Fitting a nanobody to an S1 domain

How does a binder cover an oily patch surrounded by charge? On the S1 motif domain of polyribonucleotide nucleotidyltransferase from Sphingopyxis alaskensis, phenylalanines and a leucine lie among acidic and basic side chains, which are costly to bury without a polar partner.

The target sequence is: GKIYDGKVVNLVDFGAFVNFMGGKDGLVHVSEIRNERVEKVADVLSEGQDVKVKVLEIDPRGKVRLSMR

The starting nanobody is: EVQLVESGGGLVQPGGSLTLSCAASGFSVDDNIMAWYRQAPGKKRELVAGIFFDGLLTYMDSVKGRFTISRDNAKNSVYLQMNSLRAEDTAVYYCATIPDTRVGGGVRYGGFLWGQGTLVTVSS

Co-folded model of the target and the binder:
Amino acid sequence: GKIYDGKVVNLVDFGAFVNFMGGKDGLVHVSEIRNERVEKVADVLSEGQDVKVKVLEIDPRGKVRLSMR
Amino acid sequence: EVQLVESGGGLVQPGGSLTLSCAASGFSVDDNIMAWYRQAPGKKRELVAGIFFDGLLTYMDSVKGRFTISRDNAKNSVYLQMNSLRAEDTAVYYCATIPDTRVGGGVRYGGFLWGQGTLVTVSS
Repeated sequence: GKIYDGKVVNLVDFGAFVNFMGGKDGLVHVSEIRNERVEKVADVLSEGQDVKVKVLEIDPRGKVRLSMR
Repeated sequence: EVQLVESGGGLVQPGGSLTLSCAASGFSVDDNIMAWYRQAPGKKRELVAGIFFDGLLTYMDSVKGRFTISRDNAKNSVYLQMNSLRAEDTAVYYCATIPDTRVGGGVRYGGFLWGQGTLVTVSS
């Protein structure tokens, strides 16, 4: 997988929304933030944080699942 | 207009089972993030279970193996099957989604949209 630059735009209990590719949002599931278990997303990520992501899956409607692992 | 209507709450004995339903309108549950949250008296609202637009599931640790989230695209509904219920599962359960908006070649996500909740009481 190709790695993209992204920016965290919002945090939720099960992950983070990340803007990447100049205006698209994707979702990083909490299990894809680090190799070890993450108990709280806000303990390891902040809104506005620059991150590296790769695309795991794009659904038929263009919604994207991302990984930071 | 996007709406979520929960149903199926009630009184149940410890060890019992209950199925919660969430009827959605204004969008398809098939391609959207759907979740169940709960709030017990004096506690913060907490995630119980979630289902991603790609089918990936998330459960809080205390409900794994006891609760199952699912969706029925024909009825545009999401369910929470709750088995082996315990007193600590007593709470108001809320269905939730995160609406998205088409922008250019992708989507942007908004904040949570919540239903009004359905009360589950686990007591002898």

All structures and binding outcomes here are computed, and none has been checked at the bench. Numbering runs sequentially along each chain, without an antibody scheme. Each mutant is compared with the template, the best design so far. Edited residues belong to the binder, and the residues they touch belong to the target.

1. What happens with methionine in place of framework Thr58 and histidine in place of CDR3 Tyr109? Thr58 hydrogen-bonds to target His29, while Tyr109 rests against Phe17 and Asp25, with a backbone hydrogen bond to the latter. Predicted binding is weaker. No reliable pose emerges, so neither edit can be singled out.

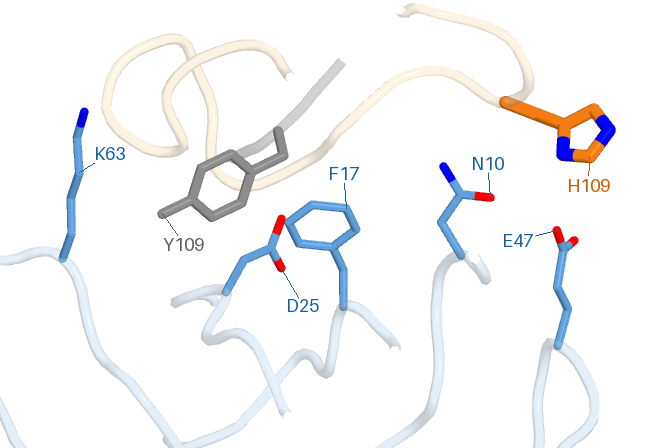
Histidine in place of Tyr109, overlaid on the template's pose, with the old side chain gray, the new one orange, and target residues including Phe17 and Asp25 blue. Here and below, any dashes link polar atoms that lie close in one sampled model; the discussion ignores those that don't recur across predictions.

2. How does CDR3 take lysine in place of Val107 and tryptophan in place of Tyr109? Both old residues hydrogen-bond through their backbones to target Asp25, with Val107 also touching Lys63 and Tyr109 touching Phe17. This mutant's predicted binding is far weaker. Its placement is uncertain, though repulsion between the new lysine and Lys63 could contribute.

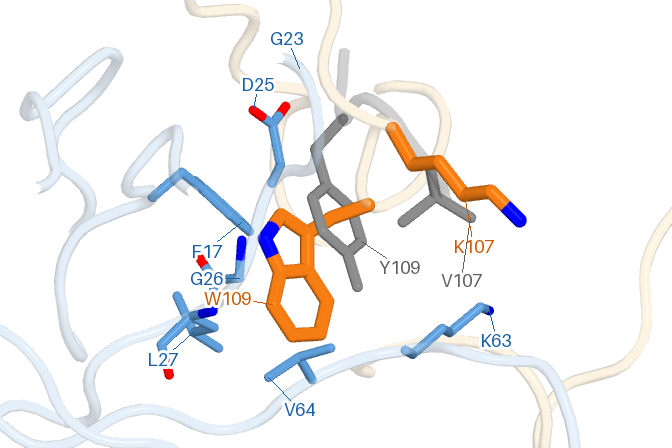
Lysine in place of Val107 and tryptophan in place of Tyr109, overlaid on the template's pose near target Phe17, Asp25 and Lys63.

3. What about just phenylalanine in place of Tyr109, the ring lying against target Phe17 and Asp25? Predicted binding is essentially unchanged, and the template stays. Phenylalanine keeps those contacts and the backbone hydrogen bond while adding Gly26, suggesting that the hydroxyl contributes little.

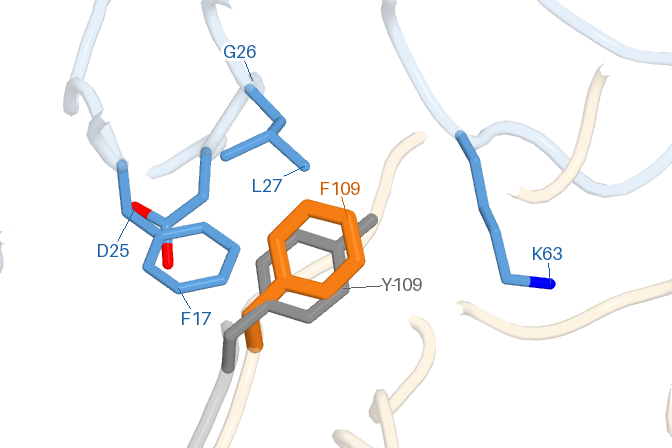
Phenylalanine in place of Tyr109, beside target Phe17, Asp25 and Gly26.

4. What comes of tryptophan in place of Phe53 in CDR2? The phenylalanine sits against target Lys63 and Val64. Predicted binding is stronger, and this mutant becomes the template. Trp53 spans Leu27, Asp59 and Lys63, so its larger ring probably bridges the oily patch and its charged rim better. Elsewhere, binder Val103 meets target Lys24, and binder Thr58 loses its hydrogen bond.

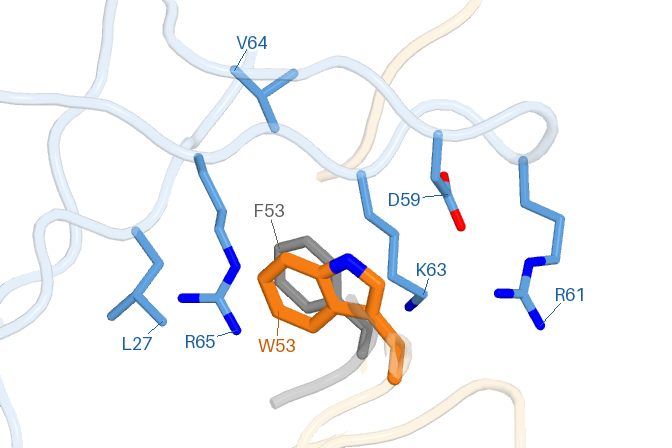
Tryptophan in place of Phe53, among target Leu27, Asp59, Lys63 and Val64.

5. Does isoleucine in place of Arg102 matter? This CDR3 arginine only grazes target Arg61. The edit gives weaker predicted binding. Isoleucine grazes the same residue, and with contacts both gained and lost elsewhere, the structure offers no clear explanation.

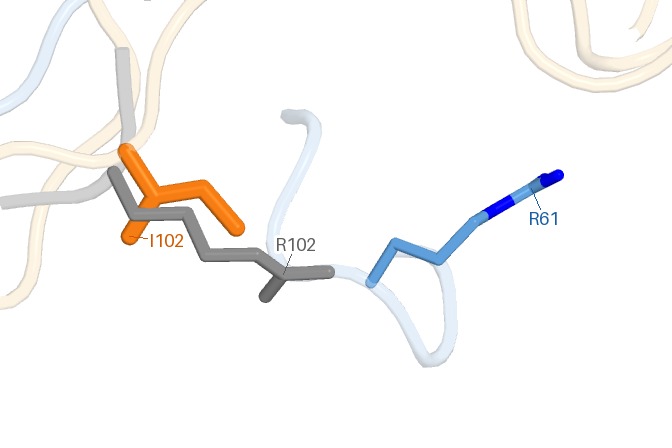
Isoleucine in place of Arg102, near target Arg61.

6. What if CDR3 carries phenylalanine in place of Ile98 and asparagine in place of Arg108? Ile98 touches target Phe14 and Phe17, and Arg108 touches Gly23 and Asp25. Predicted binding becomes much weaker. The pose shifts: Phe98 meets Val12 and Phe17, Asn108 has no lasting partner, and both backbone hydrogen bonds to Asp25 disappear. Either edit might dislodge the loop.

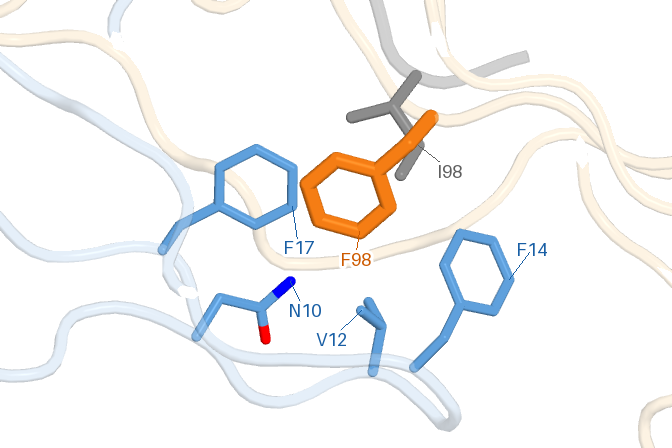
Phenylalanine in place of Ile98, near target Val12, Phe14 and Phe17.

7. How do leucine in place of Trp53 and histidine in place of Tyr109 fare? Trp53 covers target Leu27, Asp59 and Lys63, and Tyr109 covers Phe17 and Asp25. The pair leaves predicted binding far weaker. There is no dependable pose to inspect, but shrinking both side chains may sacrifice packing.

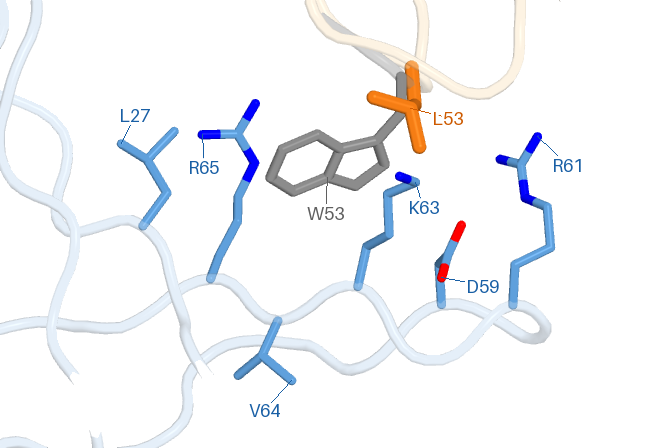
Leucine in place of Trp53, overlaid on the template's pose near target Leu27, Asp59 and Lys63.

8. What does arginine in place of Phe52 do? This CDR2 ring contacts target Phe14, Leu27 and His29. Predicted binding is much weaker. The mutant cannot be placed with confidence, plausibly because a positive charge suits neither this largely nonpolar spot nor nearby target Arg65.

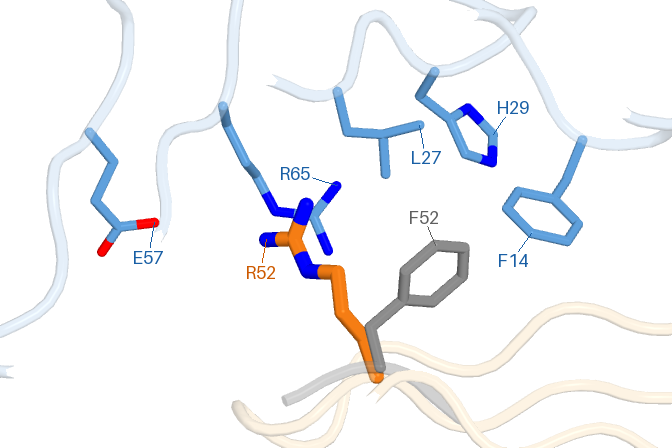
Arginine in place of Phe52, overlaid on the template's pose near target Phe14, Leu27, His29 and Arg65.

9. And tyrosine in place of Gly106, a CDR3 residue that skims target Lys24 and Gly62? Here predicted binding is weaker. Tyrosine settles against Gly23 and Lys24, but binder Val107 loses its backbone hydrogen bond to Asp25, and binder Val103 leaves Lys24. The added bulk may distort the loop.

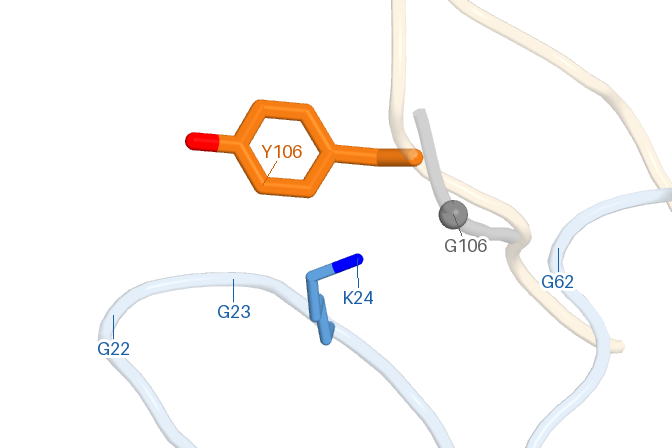
Tyrosine in place of Gly106, beside target Gly23, Lys24 and Gly62.

10. What follows from isoleucine in place of Phe52 and lysine in place of Tyr109? The first ring touches target Phe14, Leu27 and His29, and the second Phe17 and Asp25. Predicted binding holds about level, so the template is kept. In a shifted pose, Ile52 touches only Leu27 and Lys109 finds no steady partner. New contacts, including a salt bridge from binder Asp31 to target Lys63, may compensate.

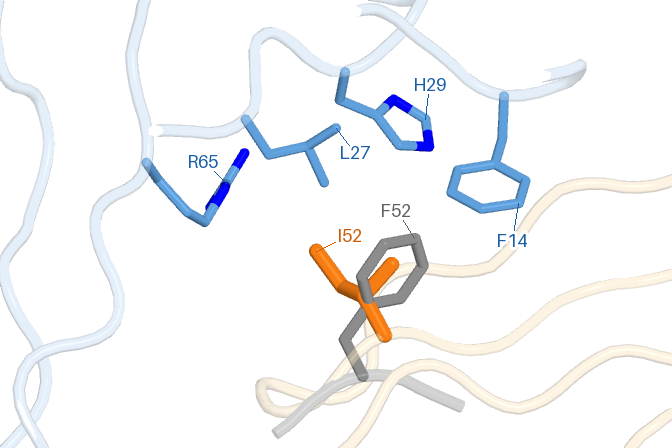
Isoleucine in place of Phe52, near target Phe14, Leu27 and His29.

11. How about tryptophan in place of Asp54 in CDR2 and glutamate in place of Gly104 in CDR3? Asp54 forms a salt bridge with target Arg65 but lies near the like-charged Glu57, while Gly104's backbone hydrogen-bonds to Lys24. Stronger predicted binding carries both edits into the template. Trp54 lies against Leu27 and Arg65, Glu104 makes no persistent contact, and binder Gly105 takes over the Lys24 bond. Extra packing and less repulsion could help, but neither edit is tested alone.

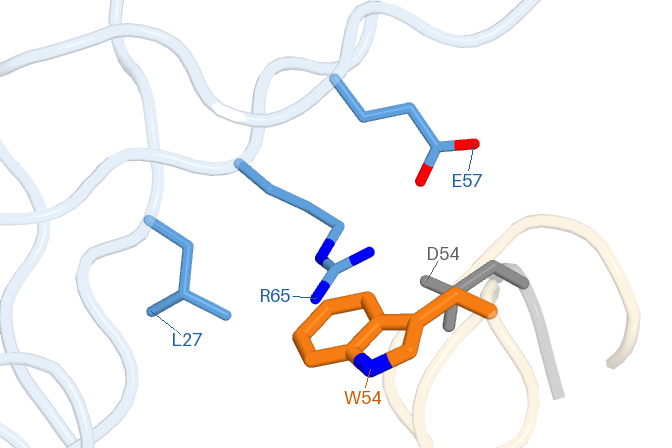
Tryptophan in place of Asp54, beside target Leu27, Glu57 and Arg65.

12. What is the effect of serine in place of Gly105 and leucine in place of Tyr109? The old backbones hydrogen-bond to target Lys24 and Asp25 respectively, and the tyrosine also touches Phe17. Predicted binding turns far weaker. Ser105 has no stable contact, Leu109 merely brushes Asn10, and neighboring binder residues lose their hold on Arg61 and Asp25. Together, the edits seem to loosen CDR3.

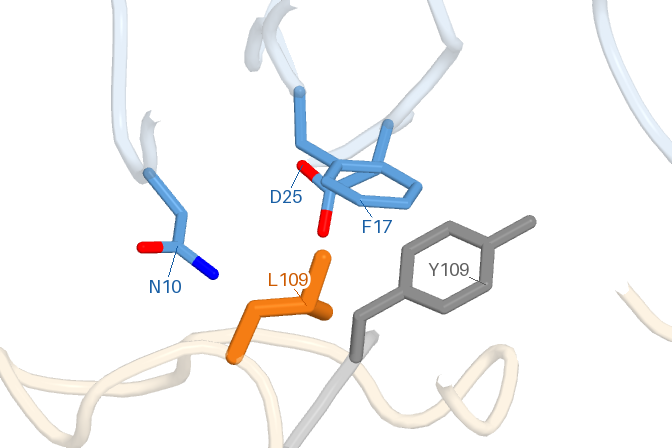
Leucine in place of Tyr109, with the template overlaid on the mutant's pose near target Asn10, Phe17 and Asp25.

13. Where do aspartate in place of Trp54 and leucine in place of CDR3 Phe112 lead? Trp54 contacts target Leu27 and Arg65, and Phe112 contacts Val12. The result is much weaker predicted binding. Asp54 regains the Arg65 salt bridge, again near Glu57, while Leu112 hardly reaches Val12. Reduced packing at either position could be responsible.

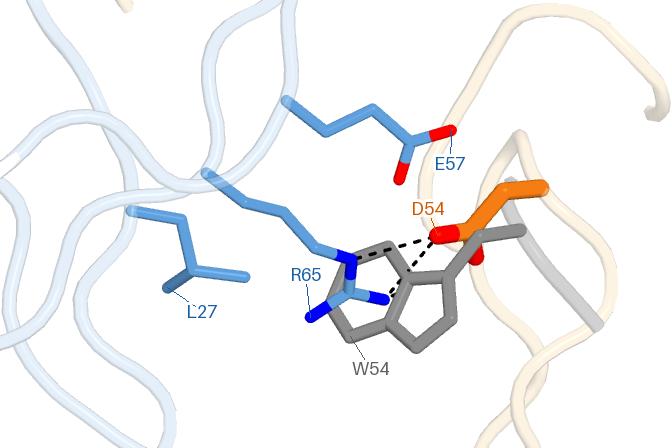
Aspartate in place of Trp54, beside target Leu27, Glu57 and Arg65.

14. What if aspartate in place of Trp54 comes with alanine in place of Gly106? The tryptophan leans on target Leu27 and Arg65, and the glycine lightly touches Lys24 and Gly62. Again, predicted binding is far weaker. Asp54 pairs with Arg65 and Ala106 meets Lys24, but binder Gly105 loses its hydrogen bond. The cost may come from the missing ring, a less flexible loop, or both.

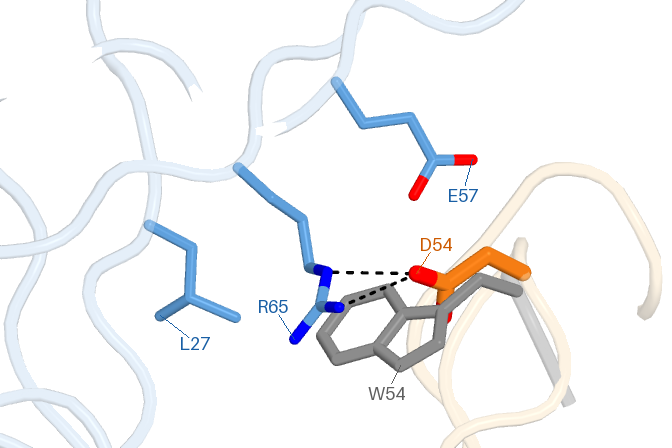
Aspartate in place of Trp54 in this mutant, with target Leu27, Glu57 and Arg65.

15. What if aspartate in place of Trp54 comes with leucine in place of Phe52? Both old rings touch target Leu27, with Trp54 also on Arg65 and Phe52 on Phe14 and His29. Predicted binding is stronger, and the template takes both edits. Leu52 fits against Phe14, Leu27 and Arg65, and Asp54 forms its Arg65 salt bridge. Binder Leu47 and Thr58 now reach Phe14, and binder Trp53 reaches Val64. Since the two preceding mutants also carry Asp54, its value probably depends on the accompanying edits, with leucine perhaps letting this surface settle closer.

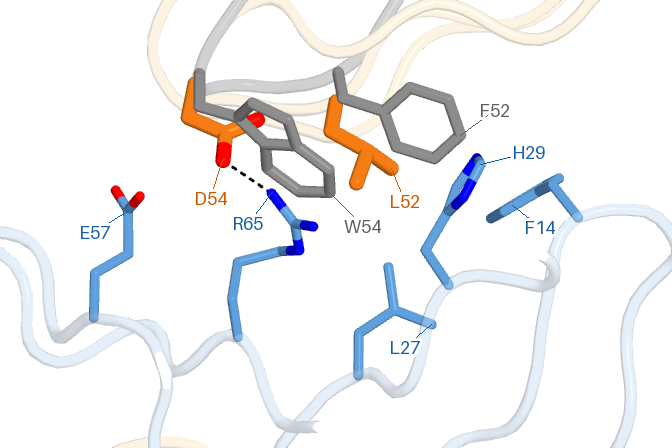
Leucine in place of Phe52 and aspartate in place of Trp54, near target Phe14, Leu27, Glu57 and Arg65.

16. How does CDR1 respond to tyrosine in place of Asp31 and glutamine in place of Asn32? Asp31 forms a salt bridge with target Arg61, and both residues hydrogen-bond to Lys63. Predicted binding comes out weaker. Tyr31 keeps the backbone bond to Lys63 and adds a hydrogen bond to Asp59, but the salt bridge is gone and Gln32 scarcely meets Lys63. Those losses may outweigh the gain.

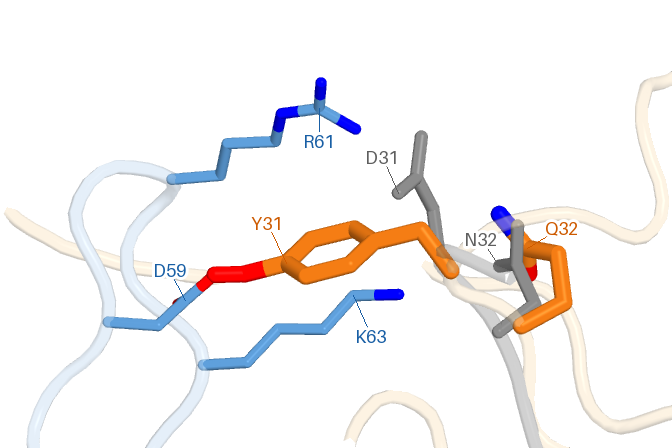
Tyrosine in place of Asp31 and glutamine in place of Asn32, near target Asp59, Arg61 and Lys63.

17. What changes with tyrosine in place of Thr58? The threonine touches target Phe14 and hydrogen-bonds to His29. Predicted binding is far weaker. Tyr58 contacts Asp13 and Phe14 but lacks the His29 bond, and binder Tyr37 loses its hydrogen bond to Asp13. The large ring probably crowds this edge.

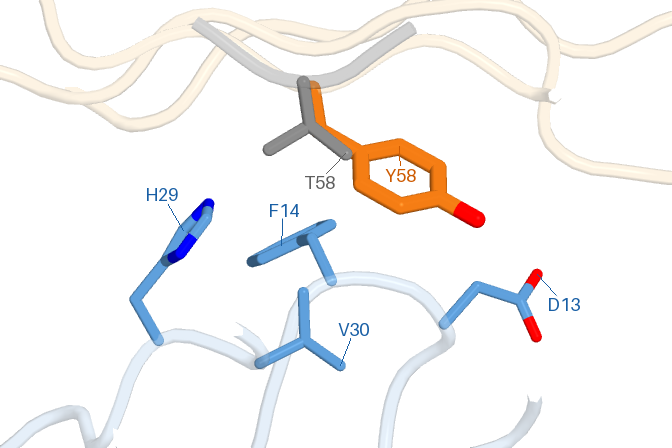
Tyrosine in place of Thr58, beside target Asp13, Phe14 and His29.

Mutant 15 is the best overall, with a confidently modelled interface and far stronger predicted binding than the start. It carries leucine in place of Phe52, tryptophan in place of Phe53 and glutamate in place of Gly104.

Its sequence is: EVQLVESGGGLVQPGGSLTLSCAASGFSVDDNIMAWYRQAPGKKRELVAGILWDGLLTYMDSVKGRFTISRDNAKNSVYLQMNSLRAEDTAVYYCATIPDTRVEGGVRYGGFLWGQGTLVTVSS

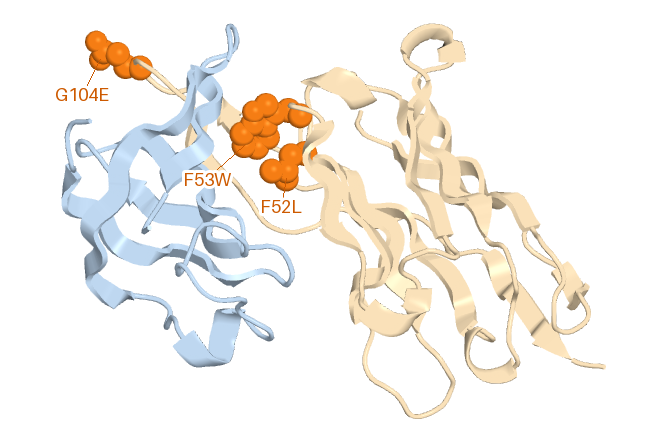
The final complex, with the target pale blue, the binder pale orange and side chains that differ from the start as orange spheres.

What does this target want? The predictions favor nonpolar cover for target Val12, Phe14, Phe17 and Leu27, supplied by binder Ile33, Leu47, Leu52, Trp53, Ile98 and Phe112. In CDR2, they prefer a large aromatic at 53, flanked by leucine at 52 paired with aspartate at 54, and a small hydrogen-bonding residue at 58. Tyrosine and phenylalanine serve about equally at binder position 109, although one shifted pose manages without a ring.

Around the rim, they favor binder aspartates at 31, 54 and 100 facing target Arg61, Arg65 and Lys63 respectively. CDR3 does best with Arg102 retained, glycines at 105 and 106, and its backbone hydrogen-bonded to target Lys24 and Asp25. The predictions argue against arginine at binder position 52, bulky rings at 58 or 106, and most combinations that pull CDR3 away from target Asp25.